The target is a WXG100 family type VII secretion target from Mycobacteroides.

Target sequence: MTERKYNLGEMGEFISYLTKQETALKDAAQQVKKAAEGILSEYTGKGADAFRDTQQQWQQAFEKHVESLGTMRKRITIARDNYQKAETANSQMHS

Starting minibinder sequence: MSLENRKRARKFKKMAKPAALKLIKLVKTYYKFEARYLGDDGGRSDEEGIRRIRSILKEFSDLFDRDEAQMEL

Modelled complex:
């Protein structure tokens, strides 16, 4: 009769997974930044300027998309909360 | 062209490429869950998701190619 397209447990696990992965991505971006700074400490000239510019653009793009993942995660969190409220309301009304 | 420039480009790619690919994989995974739980009107939403993933991939691929093209000079 009721065939559900969602699973509150799976949604909760996915939200937790995204949270952990967002943190891991931020750590990875920090490591990339430190590696680039190490390279640039011994490298100068127009090639080094181009590399620095590319690294800065990579950081900006990467951080923007990690922030977007956080927004996406919040949307799933809201959906899960709404499904949970509907489940509670149905149980209390007893049909 | 310099051996040191090729080493720098390779080191950057070795650090940055896996991070970008993990990000793209997570965006793809999110779209699959979004379609499962928040999908309605379908077709345009699916096409938009694919287009956005391709745009992100191209953005990072262009950054990697720019650094590699710089080293070829």

All structures and effects on binding described here are computed estimates, and none has been tested experimentally.

## Round 1: positions 12, 30 and 38

For F12L+Y30W+L38E, the predicted binding outlook is strongly negative, so the starting design remains the template, the best design so far.

All three replacements lie in the binder's first helix. L12 keeps the phenylalanine's contacts with target F51 and Q55 and adds A35 and A36, while W30 adds target F14 to the tyrosine's M72 and I76. E38 trades a faint contact with target R75 and A79 for an equally faint one with R4. Elsewhere, binder V27 leaves target L69, and binder Y37 loses its backbone hydrogen bond to target Y83. These losses may matter, but no single replacement can be blamed.

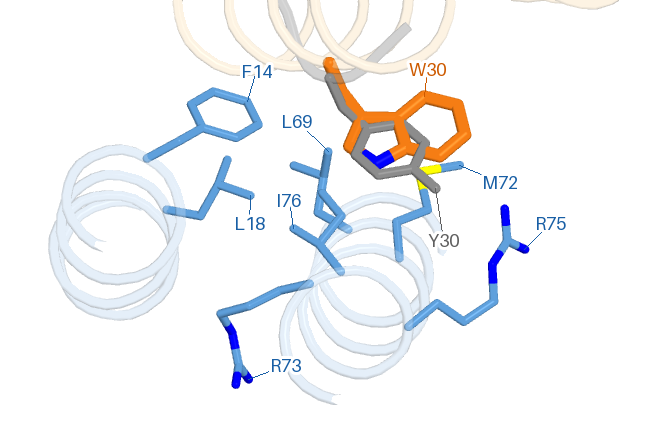
Y30W is shown with the old side chain in gray, the new one in orange, and target residues, including F14, M72 and I76, in blue. Throughout, dashed lines are the polar contacts of just the one model drawn; some don't hold up in repeat predictions, and the text doesn't count them.

## Round 2: positions 38, 59 and 63

Next to the template, the L38W+E59Q+L63Y variant is predicted to bind worse, and it is dropped.

W38 finds no lasting partner. In the second helix, Q59 retains the glutamate's hydrogen bond to target H65, but Y63 touches only target W58, where leucine also reached T54 and Q57. Binder R52 gains a hydrogen bond to target S68, while binder Y37, F60 and R66 lose their links to target Y83, H65 and Q57, respectively. The larger rings may fit poorly, though their effects cannot be separated.

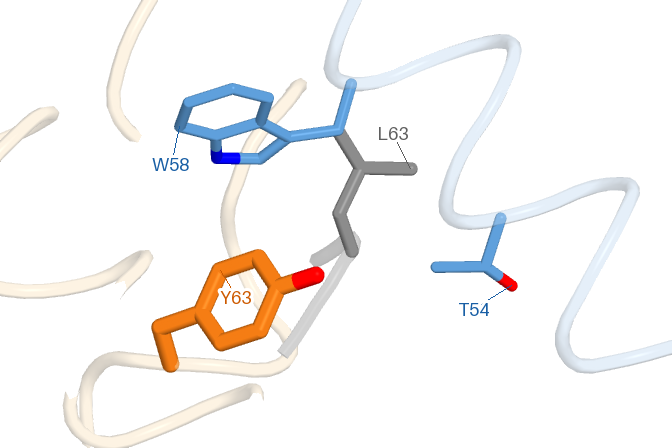
L63Y is shown near target T54 and W58, with the old binder laid onto the new pose.

## Round 3: position 33

The F33M change seems to do nothing to predicted binding, and the template stays.

Binder F33, late in the first helix, rests against target F14 and I76. Methionine keeps only F14. A flexible hydrophobic side chain can apparently stand in for the ring.

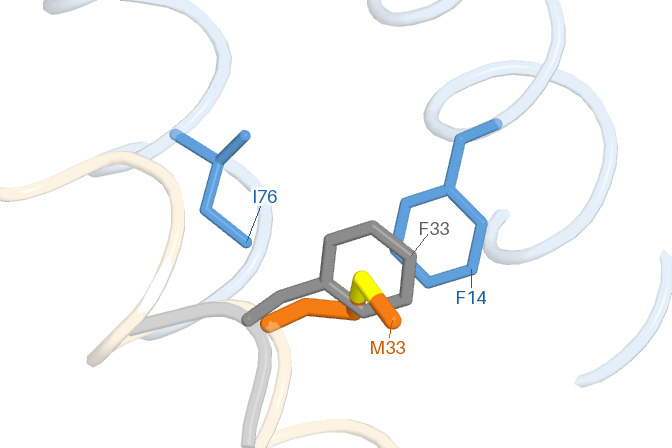
F33M is shown with target F14 and I76.

## Round 4: positions 33, 60 and 66

In the F33T+F60Y+R66L mutant, modeled binding is greatly diminished, so the template is unchanged.

T33 touches only target F14, as methionine did. Binder F60 sat among target W58, A61, F62 and H65, whereas Y60 meets T54 and W58. L66 gives up arginine's salt bridge to target D53 and hydrogen bond to Q57, and finds nothing in return. The whole binder shifts, with its I56 moving from target H65 to W58. A hydroxyl can be costly in a snug hydrophobic site, but any of these replacements could contribute.

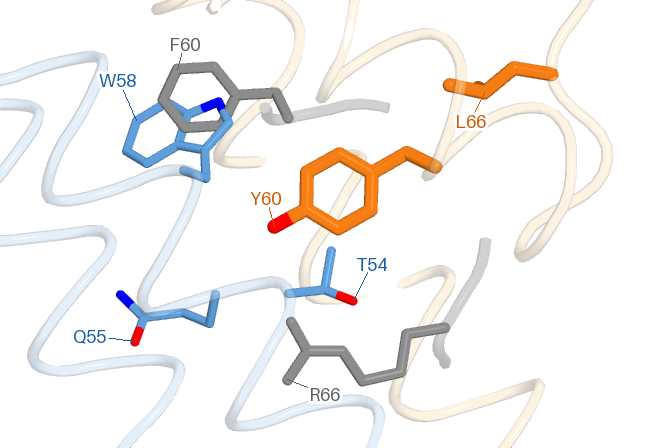
F60Y+R66L is shown near target T54, Q55 and W58, with the old binder laid onto the new pose.

## Round 5: position 16

Taken on its own, A16G appears to disfavor binding in the model and is not kept.

The methyl group of binder A16, midway along the first helix, nestles against target V32 and W58. Glycine only grazes them. It also favors helices less than alanine does, so both poorer packing and a less stable helix are plausible causes.

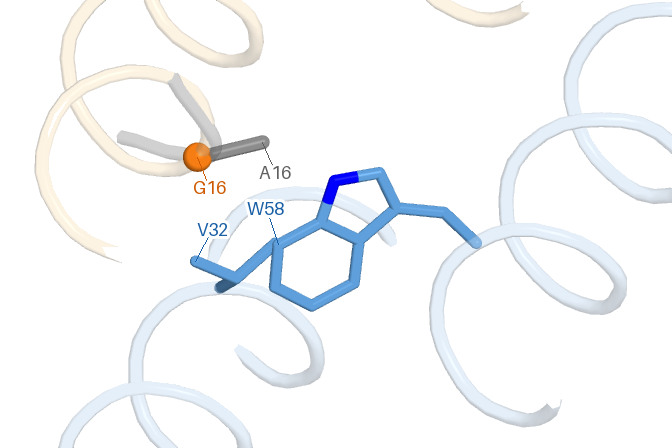
A16G is shown with target V32 and W58.

## Round 6: positions 20, 59 and 66

Our model suggests that A20L+E59M+R66Y greatly hinders recognition of the target, and the template stands.

Binder A20 lies at the fringe of target W58 and F62, and leucine merely brushes F62. M59 exchanges the hydrogen bond to target H65 for contact with A61. Y66 loses arginine's links to target D53 and Q57. Although binder R52 now hydrogen-bonds to target H65, binder A19 slips off target W58, and binder F60 off target A61 and H65. As in round 4, a large setback accompanies disturbed packing at binder position 60 and a lost charge at 66, without either being isolated.

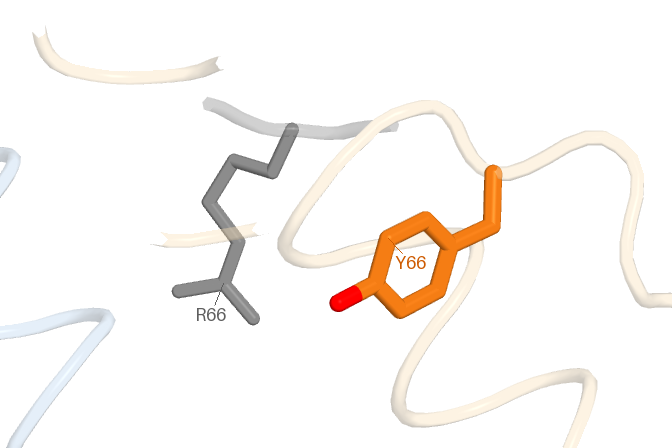
R66Y is shown with the old binder laid onto the new pose and no target residue close enough to draw.

## Round 7: position 70

For Q70A, the predicted binding outlook is positive, and this variant becomes the template.

Near the end of the second helix, binder Q70 lies against target A50. Alanine keeps that contact and adds F51, while binder L73 now reaches target G47. A small, helix-friendly side chain probably lets this end of the binder settle closer to the target.

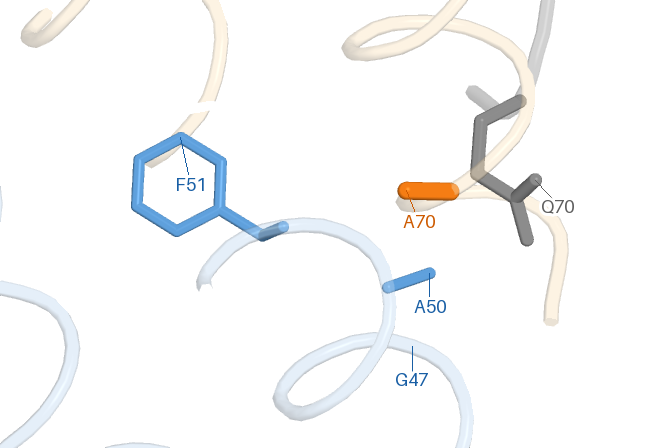
Q70A is shown with target G47, A50 and F51.

## Round 8: position 66

Next to the Q70A template, the R66K variant is predicted to bind about equally well, so arginine stays.

Lysine replaces the hydrogen bond to target Q57 with packing against T54, and binder L38 picks up target I76. That hydrogen bond therefore seems dispensable. Retaining the positive charge may be what counts, although the uncharged alternatives were tried only alongside other replacements.

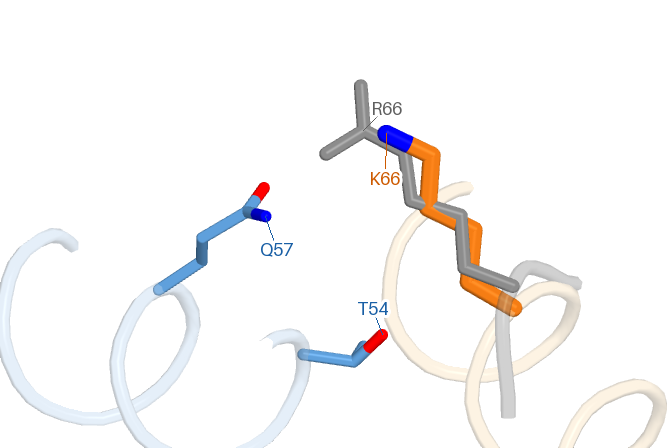
R66K is shown with target T54 and Q57.

## Round 9: position 29

The T29R change seems to leave predicted binding where it was, and it is not adopted.

Binder T29, in the first helix, touches target F14. Arginine keeps this contact and also packs against and hydrogen-bonds to target Y17. The cost of ordering a long side chain and stripping away its water may cancel the gain.

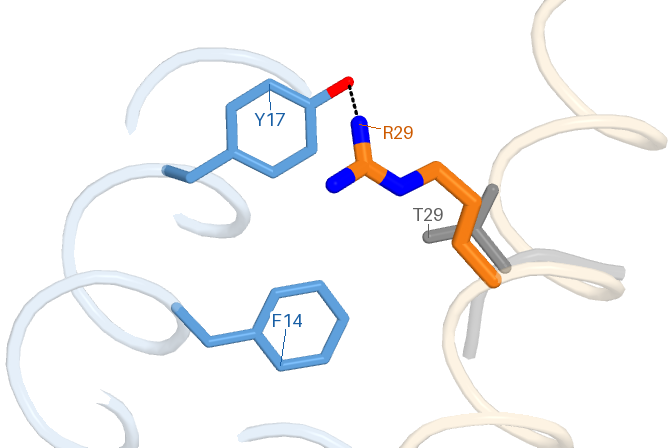
T29R is shown with target F14 and Y17.

## Round 10: position 12

In the F12V mutant, modeled binding is preserved, and the template remains as it is.

Binder F12 now touches target V32, A36, F51 and Q55. The smaller valine keeps F51 and otherwise meets A35 and I39. Binder M15 gains target V32 and binder L23 gains target V66, while binder R8 loses target E42 and Y43, and binder V27 loses target L69. This hydrophobic patch seems able to accommodate different shapes.

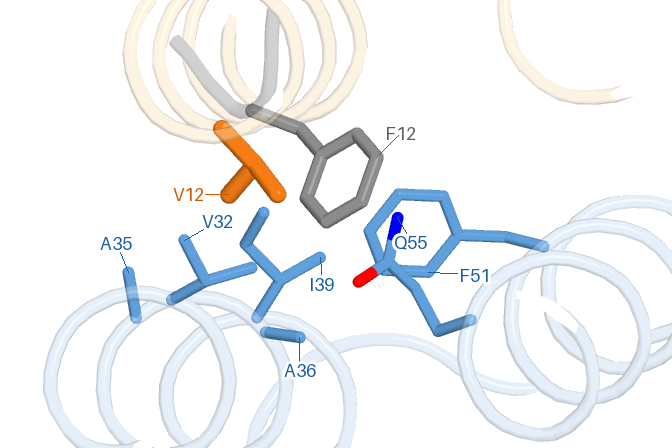
F12V is shown with target V32, A35, A36, I39, F51 and Q55.

## Round 11: position 40

Taken on its own, D40Y appears to be binding-neutral in the model and is not carried forward.

Position 40 is in the loop between the binder's helices, and neither residue makes a persistent contact with the target. Far away, binder N5 loses target Y43, at no evident cost.

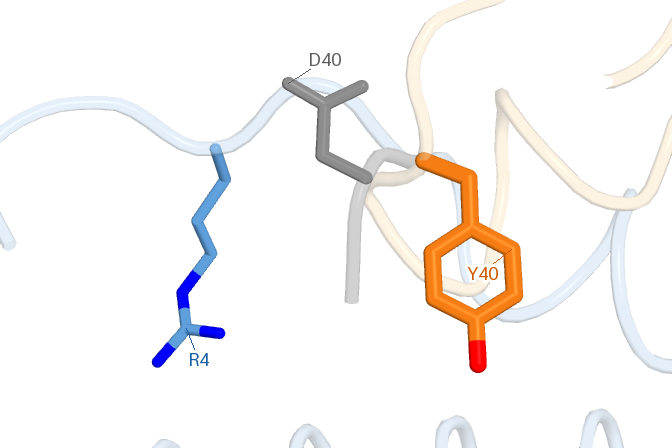
D40Y is shown with target R4.

## Round 12: position 12

Our model suggests that F12M does not appreciably affect recognition of the target, so phenylalanine stays.

Methionine keeps target A36, F51 and Q55 and swaps V32 for A35, while binder M15 takes up target V32. Binder N5 moves from target Y43 to I39, hydrogen-bonding to its backbone, and binder R8 again loses target E42 and Y43. With valine also tolerated, position 12 does not seem to need a ring. This makes F12L a less likely culprit in round 1.

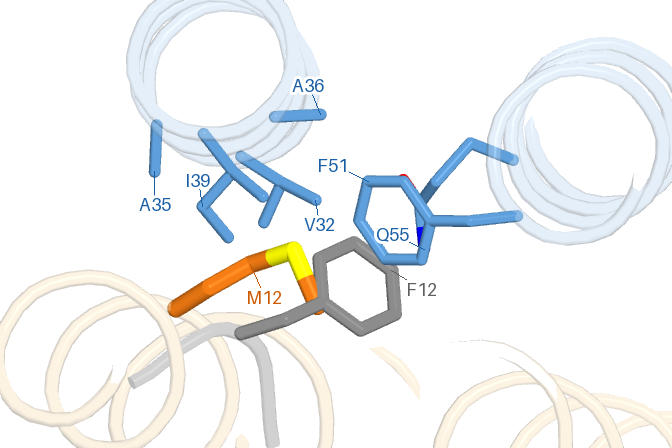
F12M is shown with target V32, A35, A36, I39, F51 and Q55.

## Round 13: position 40

For D40P, the predicted binding outlook is neutral, and the template is retained.

Proline restricts the backbone of the binder's loop but, like aspartate and tyrosine, forms no stable contact with the target. That probably explains why such different residues perform alike.

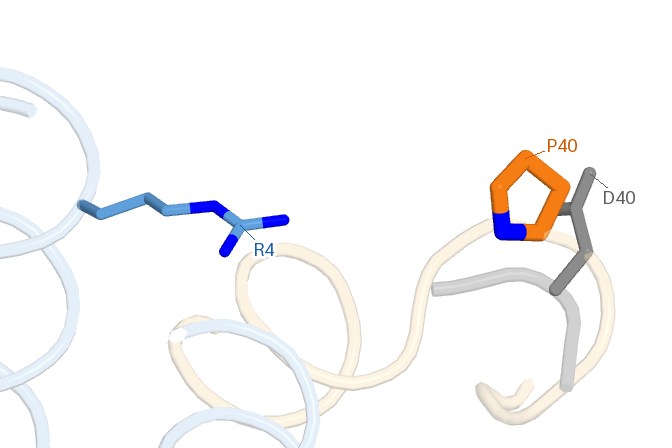
D40P is shown with target R4.

## Round 14: positions 5, 29 and 67

Next to the template, the N5L+T29A+D67F variant is predicted to bind better, and it takes over as the template.

Early in the first helix, L5 adds target I39 to the asparagine's contact with Y43. A29 touches target F14, as threonine did. In the second helix, F67 keeps the aspartate's contacts with target F51 and T54 and extends to Q55 and W58. Binder R8 gives up target Y43 and its hydrogen bond to the E42 backbone, bonding instead to S41 and the G38 backbone. Binder F12 leaves target Q55.

Placing hydrophobic side chains against hydrophobic surface is a plausible source of the gain, especially where a ring replaces a charge beside target F51. None of the three replacements is tested alone, so the credit stays with the set.

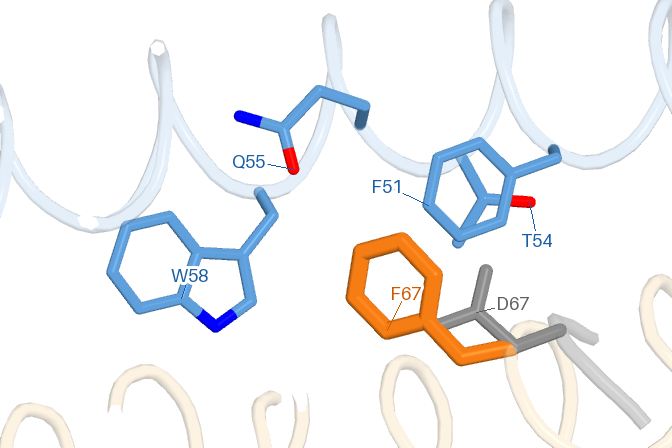
D67F is shown with target F51, T54, Q55 and W58.

## Round 15: position 26

The L26W change seems to hurt predicted binding, and it is set aside.

Binder L26, in the first helix, fits among target Y17, Q21, L25 and L69. Tryptophan loses Y17 but adds L18, E22, M72 and R73, with a hydrogen bond to the L18 backbone. Binder L23 gains target L69, while binder K22 loses its hydrogen bond to target Q21 and binder L63 leaves target Q57. The broader contacts do not explain the decline, though crowding by the large ring is possible.

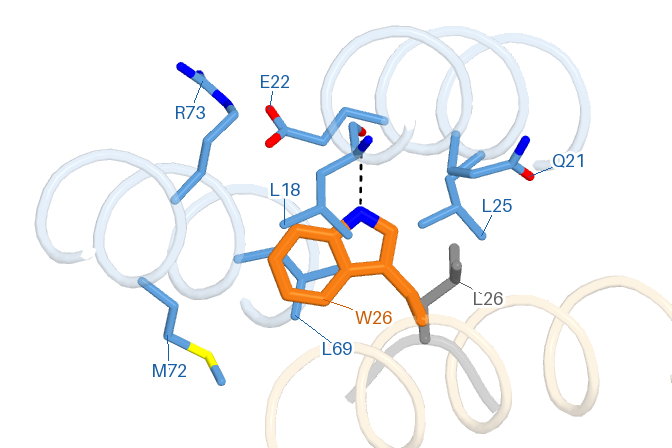
L26W is shown with target L18, Q21, E22, L25, L69, M72 and R73.

## Round 16: position 26

In the L26Y mutant, modeled binding is preserved, and leucine remains in the template.

Tyrosine keeps target Y17, Q21 and L25 but not L69. It forms its own hydrogen bond to target Q21, perhaps compensating as binder K22 loses both Q21 and L25. The site evidently accepts an aromatic residue, so tryptophan's difficulty may be its size or shape.

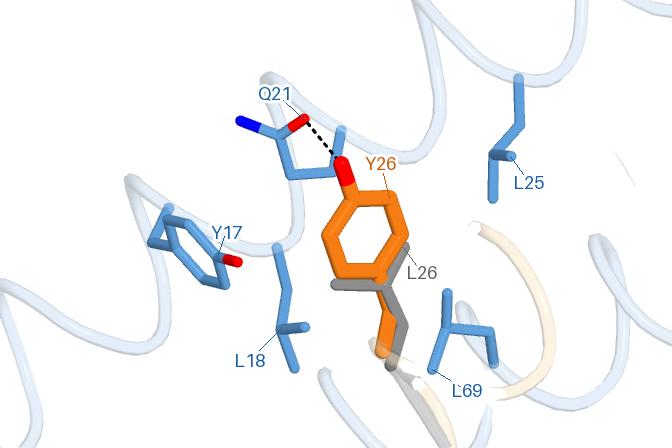
L26Y is shown with target Y17, L18, Q21, L25 and L69.

## Round 17: position 8

Taken on its own, R8K appears to be binding-neutral in the model, so the template keeps arginine.

Both side chains reach from the first helix to target G38 and I39 and hydrogen-bond to the G38 backbone. Lysine loses the hydrogen bond to target S41 but forms a salt bridge with E42, apparently an even exchange.

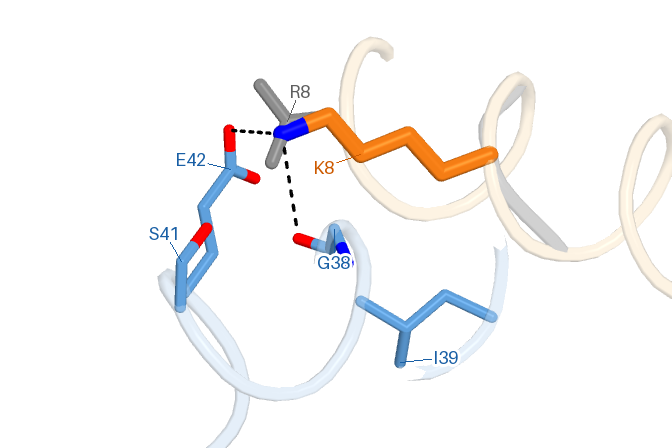
R8K is shown with target G38, I39, S41 and E42.

## The final design

The best design comes from round 14 and carries N5L+Q70A+T29A+D67F. Its modeled interface is confident, and it is predicted to bind far better than the starting design.

Final sequence: MSLELRKRARKFKKMAKPAALKLIKLVKAYYKFEARYLGDDGGRSDEEGIRRIRSILKEFSDLFDRFEAAMEL

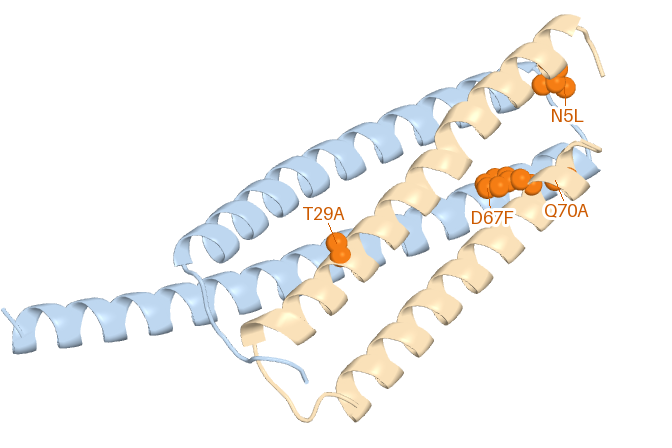
The whole final complex is shown with the target in pale blue, the binder in pale orange, and side chains that differ from the start as orange spheres.

## What this target wants

The predictions favor two helices laying well-fitted hydrophobic side chains along the target. Around target F51 and W58, they favor alanine at binder position 70 and alanine over glycine at 16. Phenylalanine at binder 67 accompanies a gain, together with leucine at 5, against target I39 and Y43, and alanine at 29. Binder position 12 accepts phenylalanine, valine or methionine.

Binder F60 and L63 cover target W58 and its neighbors, and binder Y30 covers target M72 and I76. All three are worth keeping, with the caveat that their unfavorable replacements came only in combinations. Binder position 26 takes leucine or tyrosine beside target Q21 and L25, and position 33 takes phenylalanine or methionine against target F14.

Among the polar contacts, arginine or lysine suits binder position 8, near target E42, and position 66, near target D53 and Q57. Position 40 in the binder's loop offers no predicted gain from either residue tried.

The predictions argue against glycine at binder position 16 and tryptophan at 26. More tentatively, they discourage removing the positive charge at 66, disturbing the packing of F60, or changing L38 to glutamate or tryptophan. On this surface, extra contacts alone do not ensure better predicted binding.